# Fitting a minibinder to a HicB-like antitoxin

We begin with a helical minibinder of 93 residues, its first two helices resting against our target, a HicB-like antitoxin domain-containing protein from Bacillaceae. Every structure and binding change here is a computational prediction, not an observation.

Target: MTQYPVIYYYEARVMKEDYTMHVVFPDLKAVGLSASTAGNDREDAREAAQDLLAIAIDMAVDEGKTMPEATPIEKVDIAQFYVEEEVGKPFRIEVEYISV

Starting binder: SIAEAVEIAVKAIISYLLRQPNVSHRTVNLLRVLFRAAQGADYERIKSGLSKLIEVLKEEGEDTSVVERISSKTLDVIDNGNIEIDLDALLNN

This is the structural model for those sequences.
Amino acid sequence: MTQYPVIYYYEARVMKEDYTMHVVFPDLKAVGLSASTAGNDREDAREAAQDLLAIAIDMAVDEGKTMPEATPIEKVDIAQFYVEEEVGKPFRIEVEYISV
Amino acid sequence: SIAEAVEIAVKAIISYLLRQPNVSHRTVNLLRVLFRAAQGADYERIKSGLSKLIEVLKEEGEDTSVVERISSKTLDVIDNGNIEIDLDALLNN
Repeated sequence: MTQYPVIYYYEARVMKEDYTMHVVFPDLKAVGLSASTAGNDREDAREAAQDLLAIAIDMAVDEGKTMPEATPIEKVDIAQFYVEEEVGKPFRIEVEYISV
Repeated sequence: SIAEAVEIAVKAIISYLLRQPNVSHRTVNLLRVLFRAAQGADYERIKSGLSKLIEVLKEEGEDTSVVERISSKTLDVIDNGNIEIDLDALLNN
């Protein structure tokens, strides 16, 4: 089972004493996933990442496409992806492999 | 089977929406719920999820015509067992 790195960007909420997490897969645009997602905490964010990866795999299978090659976690360029419109200035960034 | 047809229809909605630019996080969360409900053939949750999805898309000012057509066919499969699906017609009409 191929693992894909996911990037979690933690962004503080101005109106609350908490944060939100943006979930970005560097590799899934190749199968048509242009969306990112969010989570309220690490458990929620990991569950969202697992769901998105499962959906991406199903989309690839249904379209007769192969999944893209996974970026090795040590080569993930977190600076490249946090500049996107949906990712603000994060106070914490984490990367992990996700498989389903 | 009915379960297979429902999965085809729900996955078509999911694929259609995830390919749009700037899909809201509210919408993505509803698609996650629908994906899991379809895998489990949880028809009550599929029906309520589809209804909420259309409501959210309308609140966001999005065009709901494709999603409404596929949702209507999904209900037809669930309620009446009409399992034949023409995805090209639903996506393009």

On the binder's first helix, K11 and R19 form salt bridges with target D58 and E63, while L18 lies against target L33. On the second, R32 and R36 both pair with target D51, F35 covers target A54, I55 and D58, and H25 meets a target strand at T37 and A38. We compare each candidate with the working design, the best so far.

## H25I

The H25I candidate is expected to bind about as well as the starting design, which we keep. Isoleucine still rests on target A38 but gives up T37, suggesting that histidine's polar ring is dispensable here.

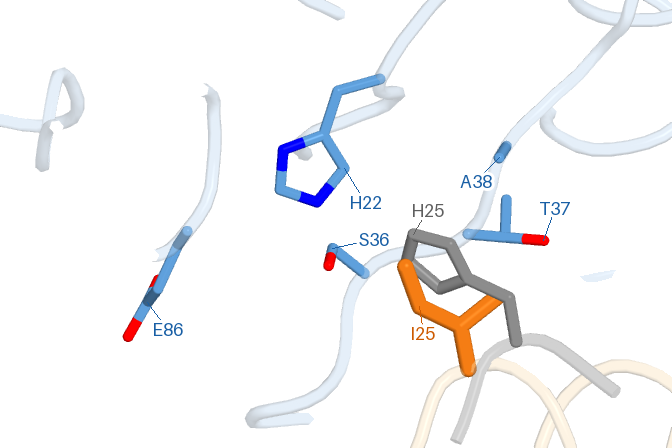
H25I beside target T37 and A38, with the old side chain gray, the new one orange and target residues blue. Dashes in these pictures mark polar contacts in a single prediction; only those that persist from model to model count as bonds in the text.

## S15K, R19K and R32F

With S15K, R19K and R32F, the interface is predicted to bind far worse, and no reliable placement emerges. Phenylalanine cannot reproduce R32's salt bridge to target D51. That is a plausible cost, though the two first-helix substitutions near target E63 may contribute.

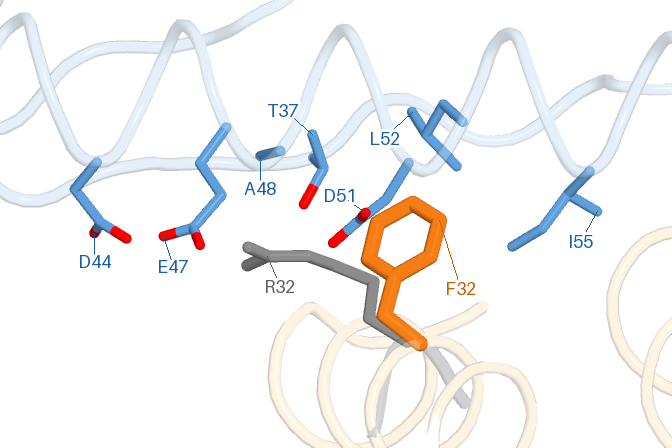
R32F laid onto the earlier pose, near target A48 and D51.

## N22H, V28Y, R32H and F35I

Built into the working design, N22H, V28Y, R32H and F35I greatly loosen predicted binding. The binder's position becomes uncertain, so we reason from the old contacts: histidine, short and mostly neutral, probably pairs poorly with target D51, and isoleucine removes the ring covering target I55. No single cause is isolated.

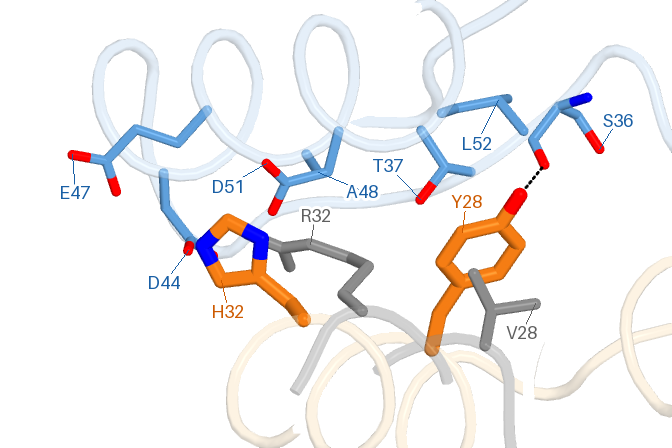
R32H and V28Y with target S36, T37 and D51.

## S15F, L18Y and V28Y

Next come S15F, L18Y and V28Y: a predicted regression, without a dependable pose. Binder S15 and V28 only graze the target, and L18 already fits against target L33. Three aromatic rings may need more room than this surface offers.

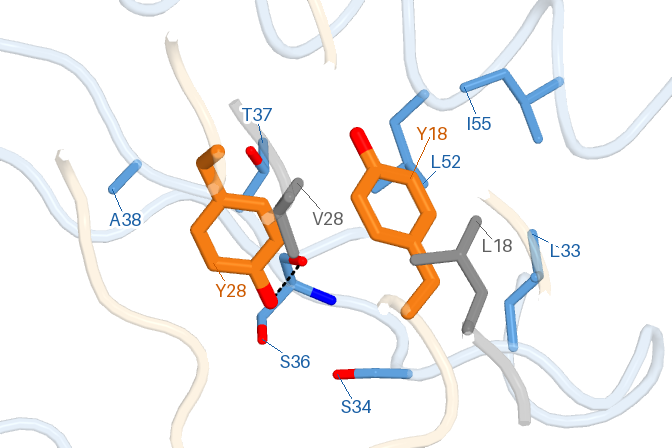
L18Y and V28Y with target L33, S36 and L52.

## I14M, L18N and R36N

Together, I14M, L18N and R36N are predicted to be neutral for binding, and we leave them behind. N18 loses target L33, and N36 trades salt bridges to target E47 and D51 for contact with S34. The binder sits differently, however, so the tie says little about those contacts' value in the original pose.

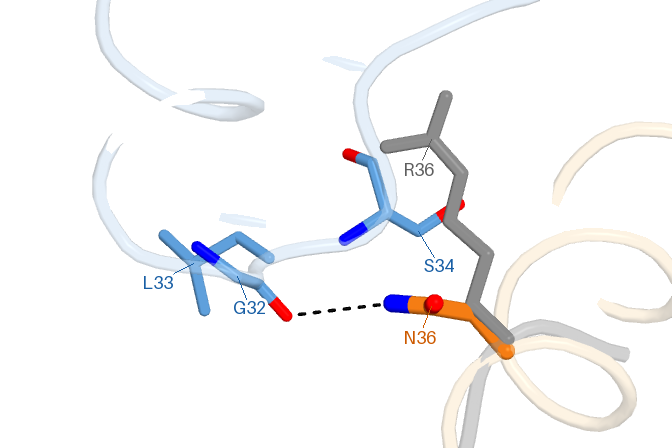
R36N near target G32, L33 and S34, with the old binder laid onto the new pose.

## L18I and V28A

The L18I and V28A candidate is expected to bind far less avidly, and it finds no convincing position. Isoleucine changes the shape facing target L33, while alanine shortens the reach toward target S36 and T37. Either might spoil the fit, even though both remain hydrophobic.

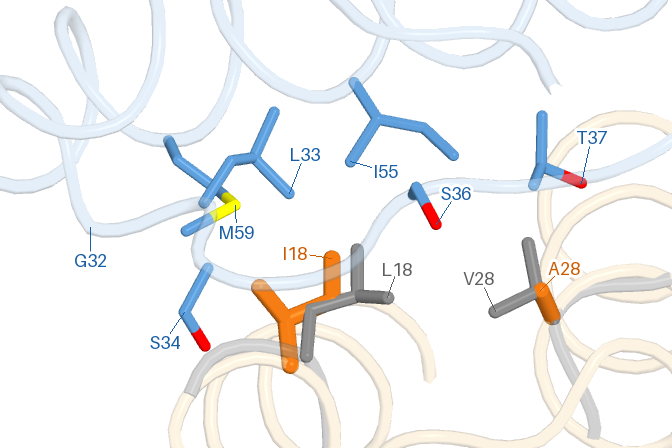
L18I and V28A laid onto the earlier pose, near target L33, S36 and T37.

## S15I, L18Y and V28Y

For S15I, L18Y and V28Y, the modelled interface binds worse, with its geometry unresolved. These two tyrosines now fare poorly with either phenylalanine or isoleucine at binder position 15. Suspicion falls on them, although both candidates also lose the small serine near target E63.

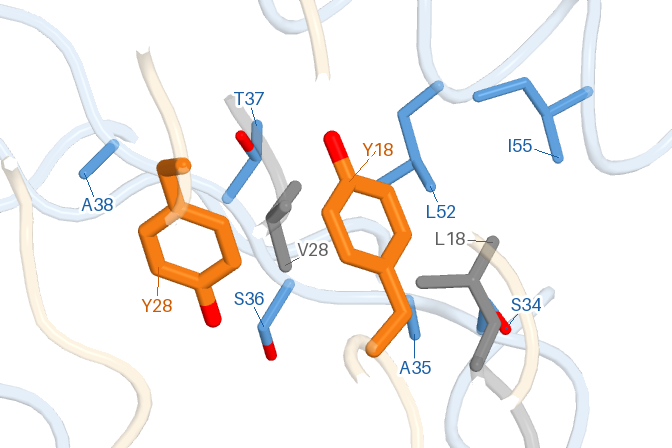
L18Y and V28Y with target S34, T37 and I55.

## K11E, S15F, R19M and R36H

Introducing K11E, S15F, R19M and R36H loosens predicted binding and leaves no trustworthy pose. Three positive partners for the target's acids disappear, and E11 would face target D58, like charge against like. A poorer charge match is a reasonable inference. We still hold the starting design.

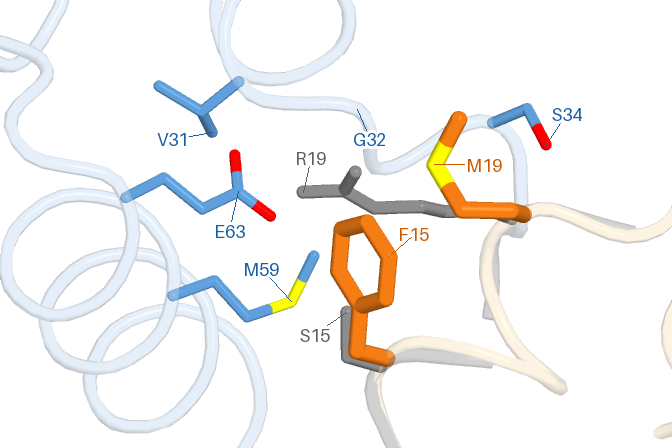
R19M and S15F laid onto the earlier pose, near target M59 and E63.

## F35Y

Now F35Y alone: a predicted improvement, which becomes the working design. The ring stays against target I55, and tyrosine's hydroxyl allows a hydrogen bond to target D58, plausibly explaining the gain. Contacts also move elsewhere: binder K11 gains a salt bridge to target D62, while binder L18 leaves target L33.

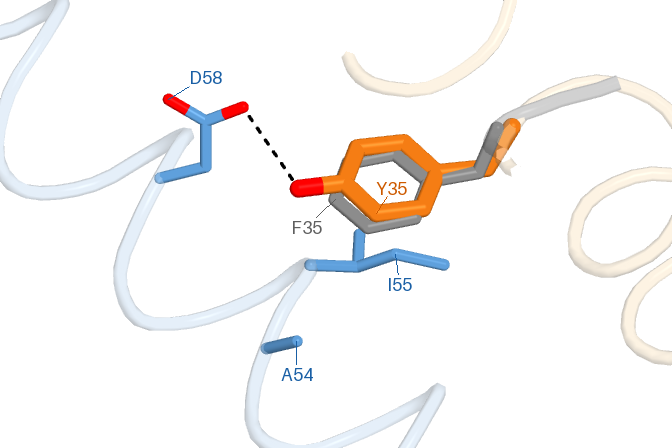
F35Y with target A54, I55 and D58.

## R19K, H25M and R32K

Applied to this binder, R19K, H25M and R32K are predicted to be strongly detrimental, with no reliable placement. Both charges survive, but lysine may lack the reach and hydrogen-bonding geometry R32 offers target D51. Methionine also removes the histidine that hydrogen-bonds to target S36.

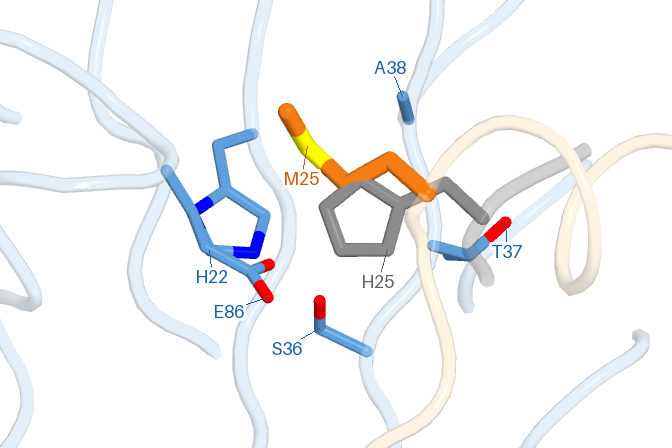
H25M with target S36, T37 and A38.

## R19K, H25I, K52E and L75V

The candidate with R19K, H25I, K52E and L75V is predicted to bind more avidly, and we carry all four forward. K19 keeps the salt bridge to target E63 while moving from target V31 and L33 to M59. I25 rests on target A38, and binder L18 regains target L33. E52 and V75, on the binder's third and fourth helices, make no lasting target contact. We cannot divide the credit, but lysine is evidently tolerated at position 19.

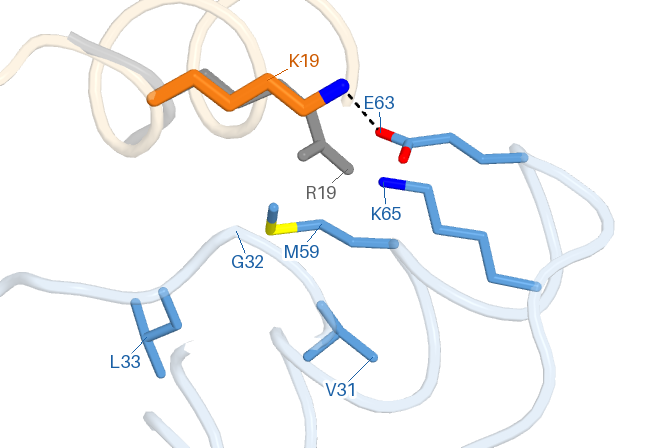
R19K with target L33, M59 and E63.

## Q20N, Q39N and A41I

With Q20N, Q39N and A41I, the interface is predicted to bind better, so all three stay. Their own contacts hardly explain it: N20 merely brushes the target, and the others do not engage it steadily. The effect may be indirect, since binder L18 gains backbone hydrogen bonds with target S34 and A35, and binder I14 settles against target I55.

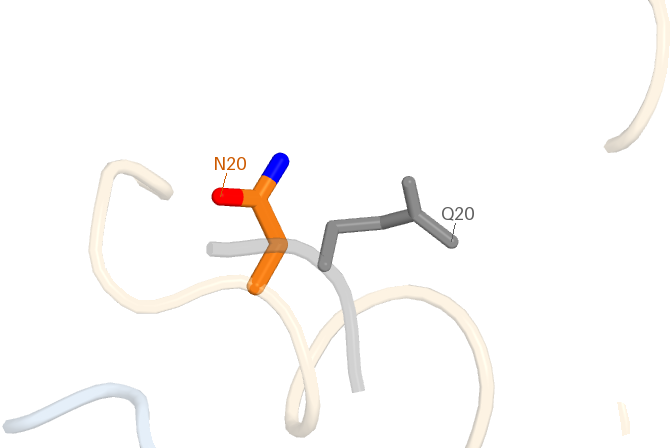
Q20N, with no target residue close enough to draw.

## I25F and A38I

Added to the working design, I25F and A38I tighten predicted binding, and we keep both. Where isoleucine touches target T37 and A38, F25 also reaches target H22 and S36 and makes a backbone hydrogen bond to T37. A broad ring seems to suit these strands. Binder I38 has no consistent target contact, though it could help indirectly.

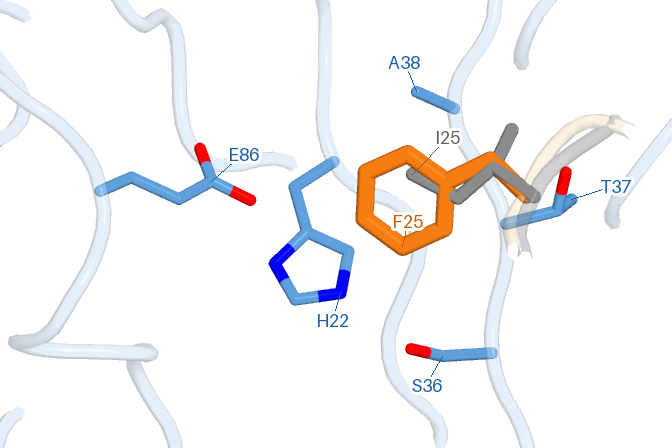
I25F with target H22, S36, T37 and A38.

## K19D and N29S

Next, K19D and N29S: a large predicted regression, with a shifted pose. D19 loses the salt bridge to target E63, which aspartate would tend to repel. The shorter S29 loses asparagine's hydrogen bonds to target T37 and the A38 backbone. Either loss could matter, and we keep neither substitution.

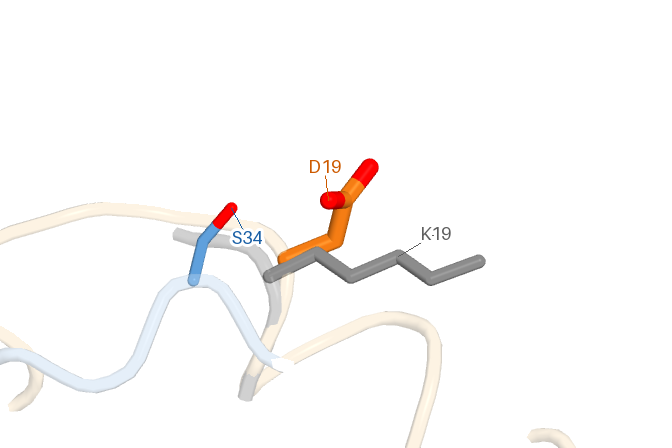
K19D near target S34, with the old binder laid onto the new pose.

## Y35F and I41A

Y35F and I41A, both reversions, are predicted to be neutral, so the working design stands. F35 still covers target A54, I55 and D58 but loses the hydrogen bond. That tempers our earlier explanation: the hydroxyl may matter less in this interface, or I41A may offset its loss.

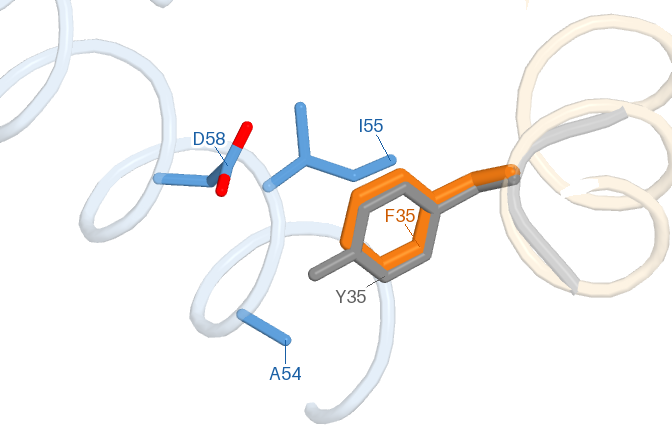
Y35F with target A54, I55 and D58.

## K19R and Y35W

The K19R and Y35W candidate is expected to bind about as well as the working design, which we retain. Arginine preserves the salt bridge to target E63, and tryptophan covers the same patch as tyrosine. Hydrogen bonds to target D58 and from binder S15 to target E63 vanish, suggesting that charge and aromatic packing matter more here.

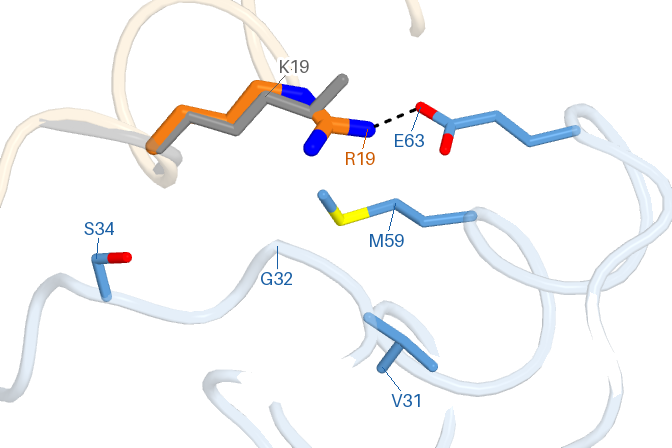
K19R with target G32, M59 and E63.

## What this target wants

The best design overall comes from the I25F and A38I candidate and is predicted to bind far better than the start. It carries R19K, Q20N, H25F, F35Y, A38I, Q39N, A41I, K52E and L75V.

Final binder: SIAEAVEIAVKAIISYLLKNPNVSFRTVNLLRVLYRAINGIDYERIKSGLSELIEVLKEEGEDTSVVERISSKTVDVIDNGNIEIDLDALLNN

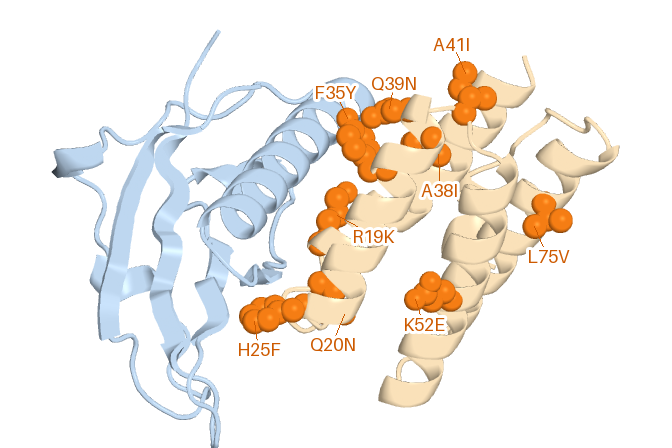
The final complex, target pale blue and binder pale orange, with side chains that differ from the start as orange spheres.

The predictions favor positive charges facing the target's acids: binder K11 at target D62, lysine or arginine at position 19 for target E63, and binder R32 and R36 at target D51. They favor an aromatic ring at position 35 over target A54, I55 and D58, with tyrosine never bettered, and phenylalanine at position 25 across the target's strands. Between these, binder L18 lies against target L33 and pairs its backbone with that loop, while binder S15, V28 and N29 supply compact packing and hydrogen bonds.

They disfavor replacing R32, putting acids at binder positions 11 or 19, crowding positions 15, 18 and 28 with rings, and reshaping L18 while trimming V28. Each warning comes from combined substitutions, so each is firmer for the combination than for any one residue.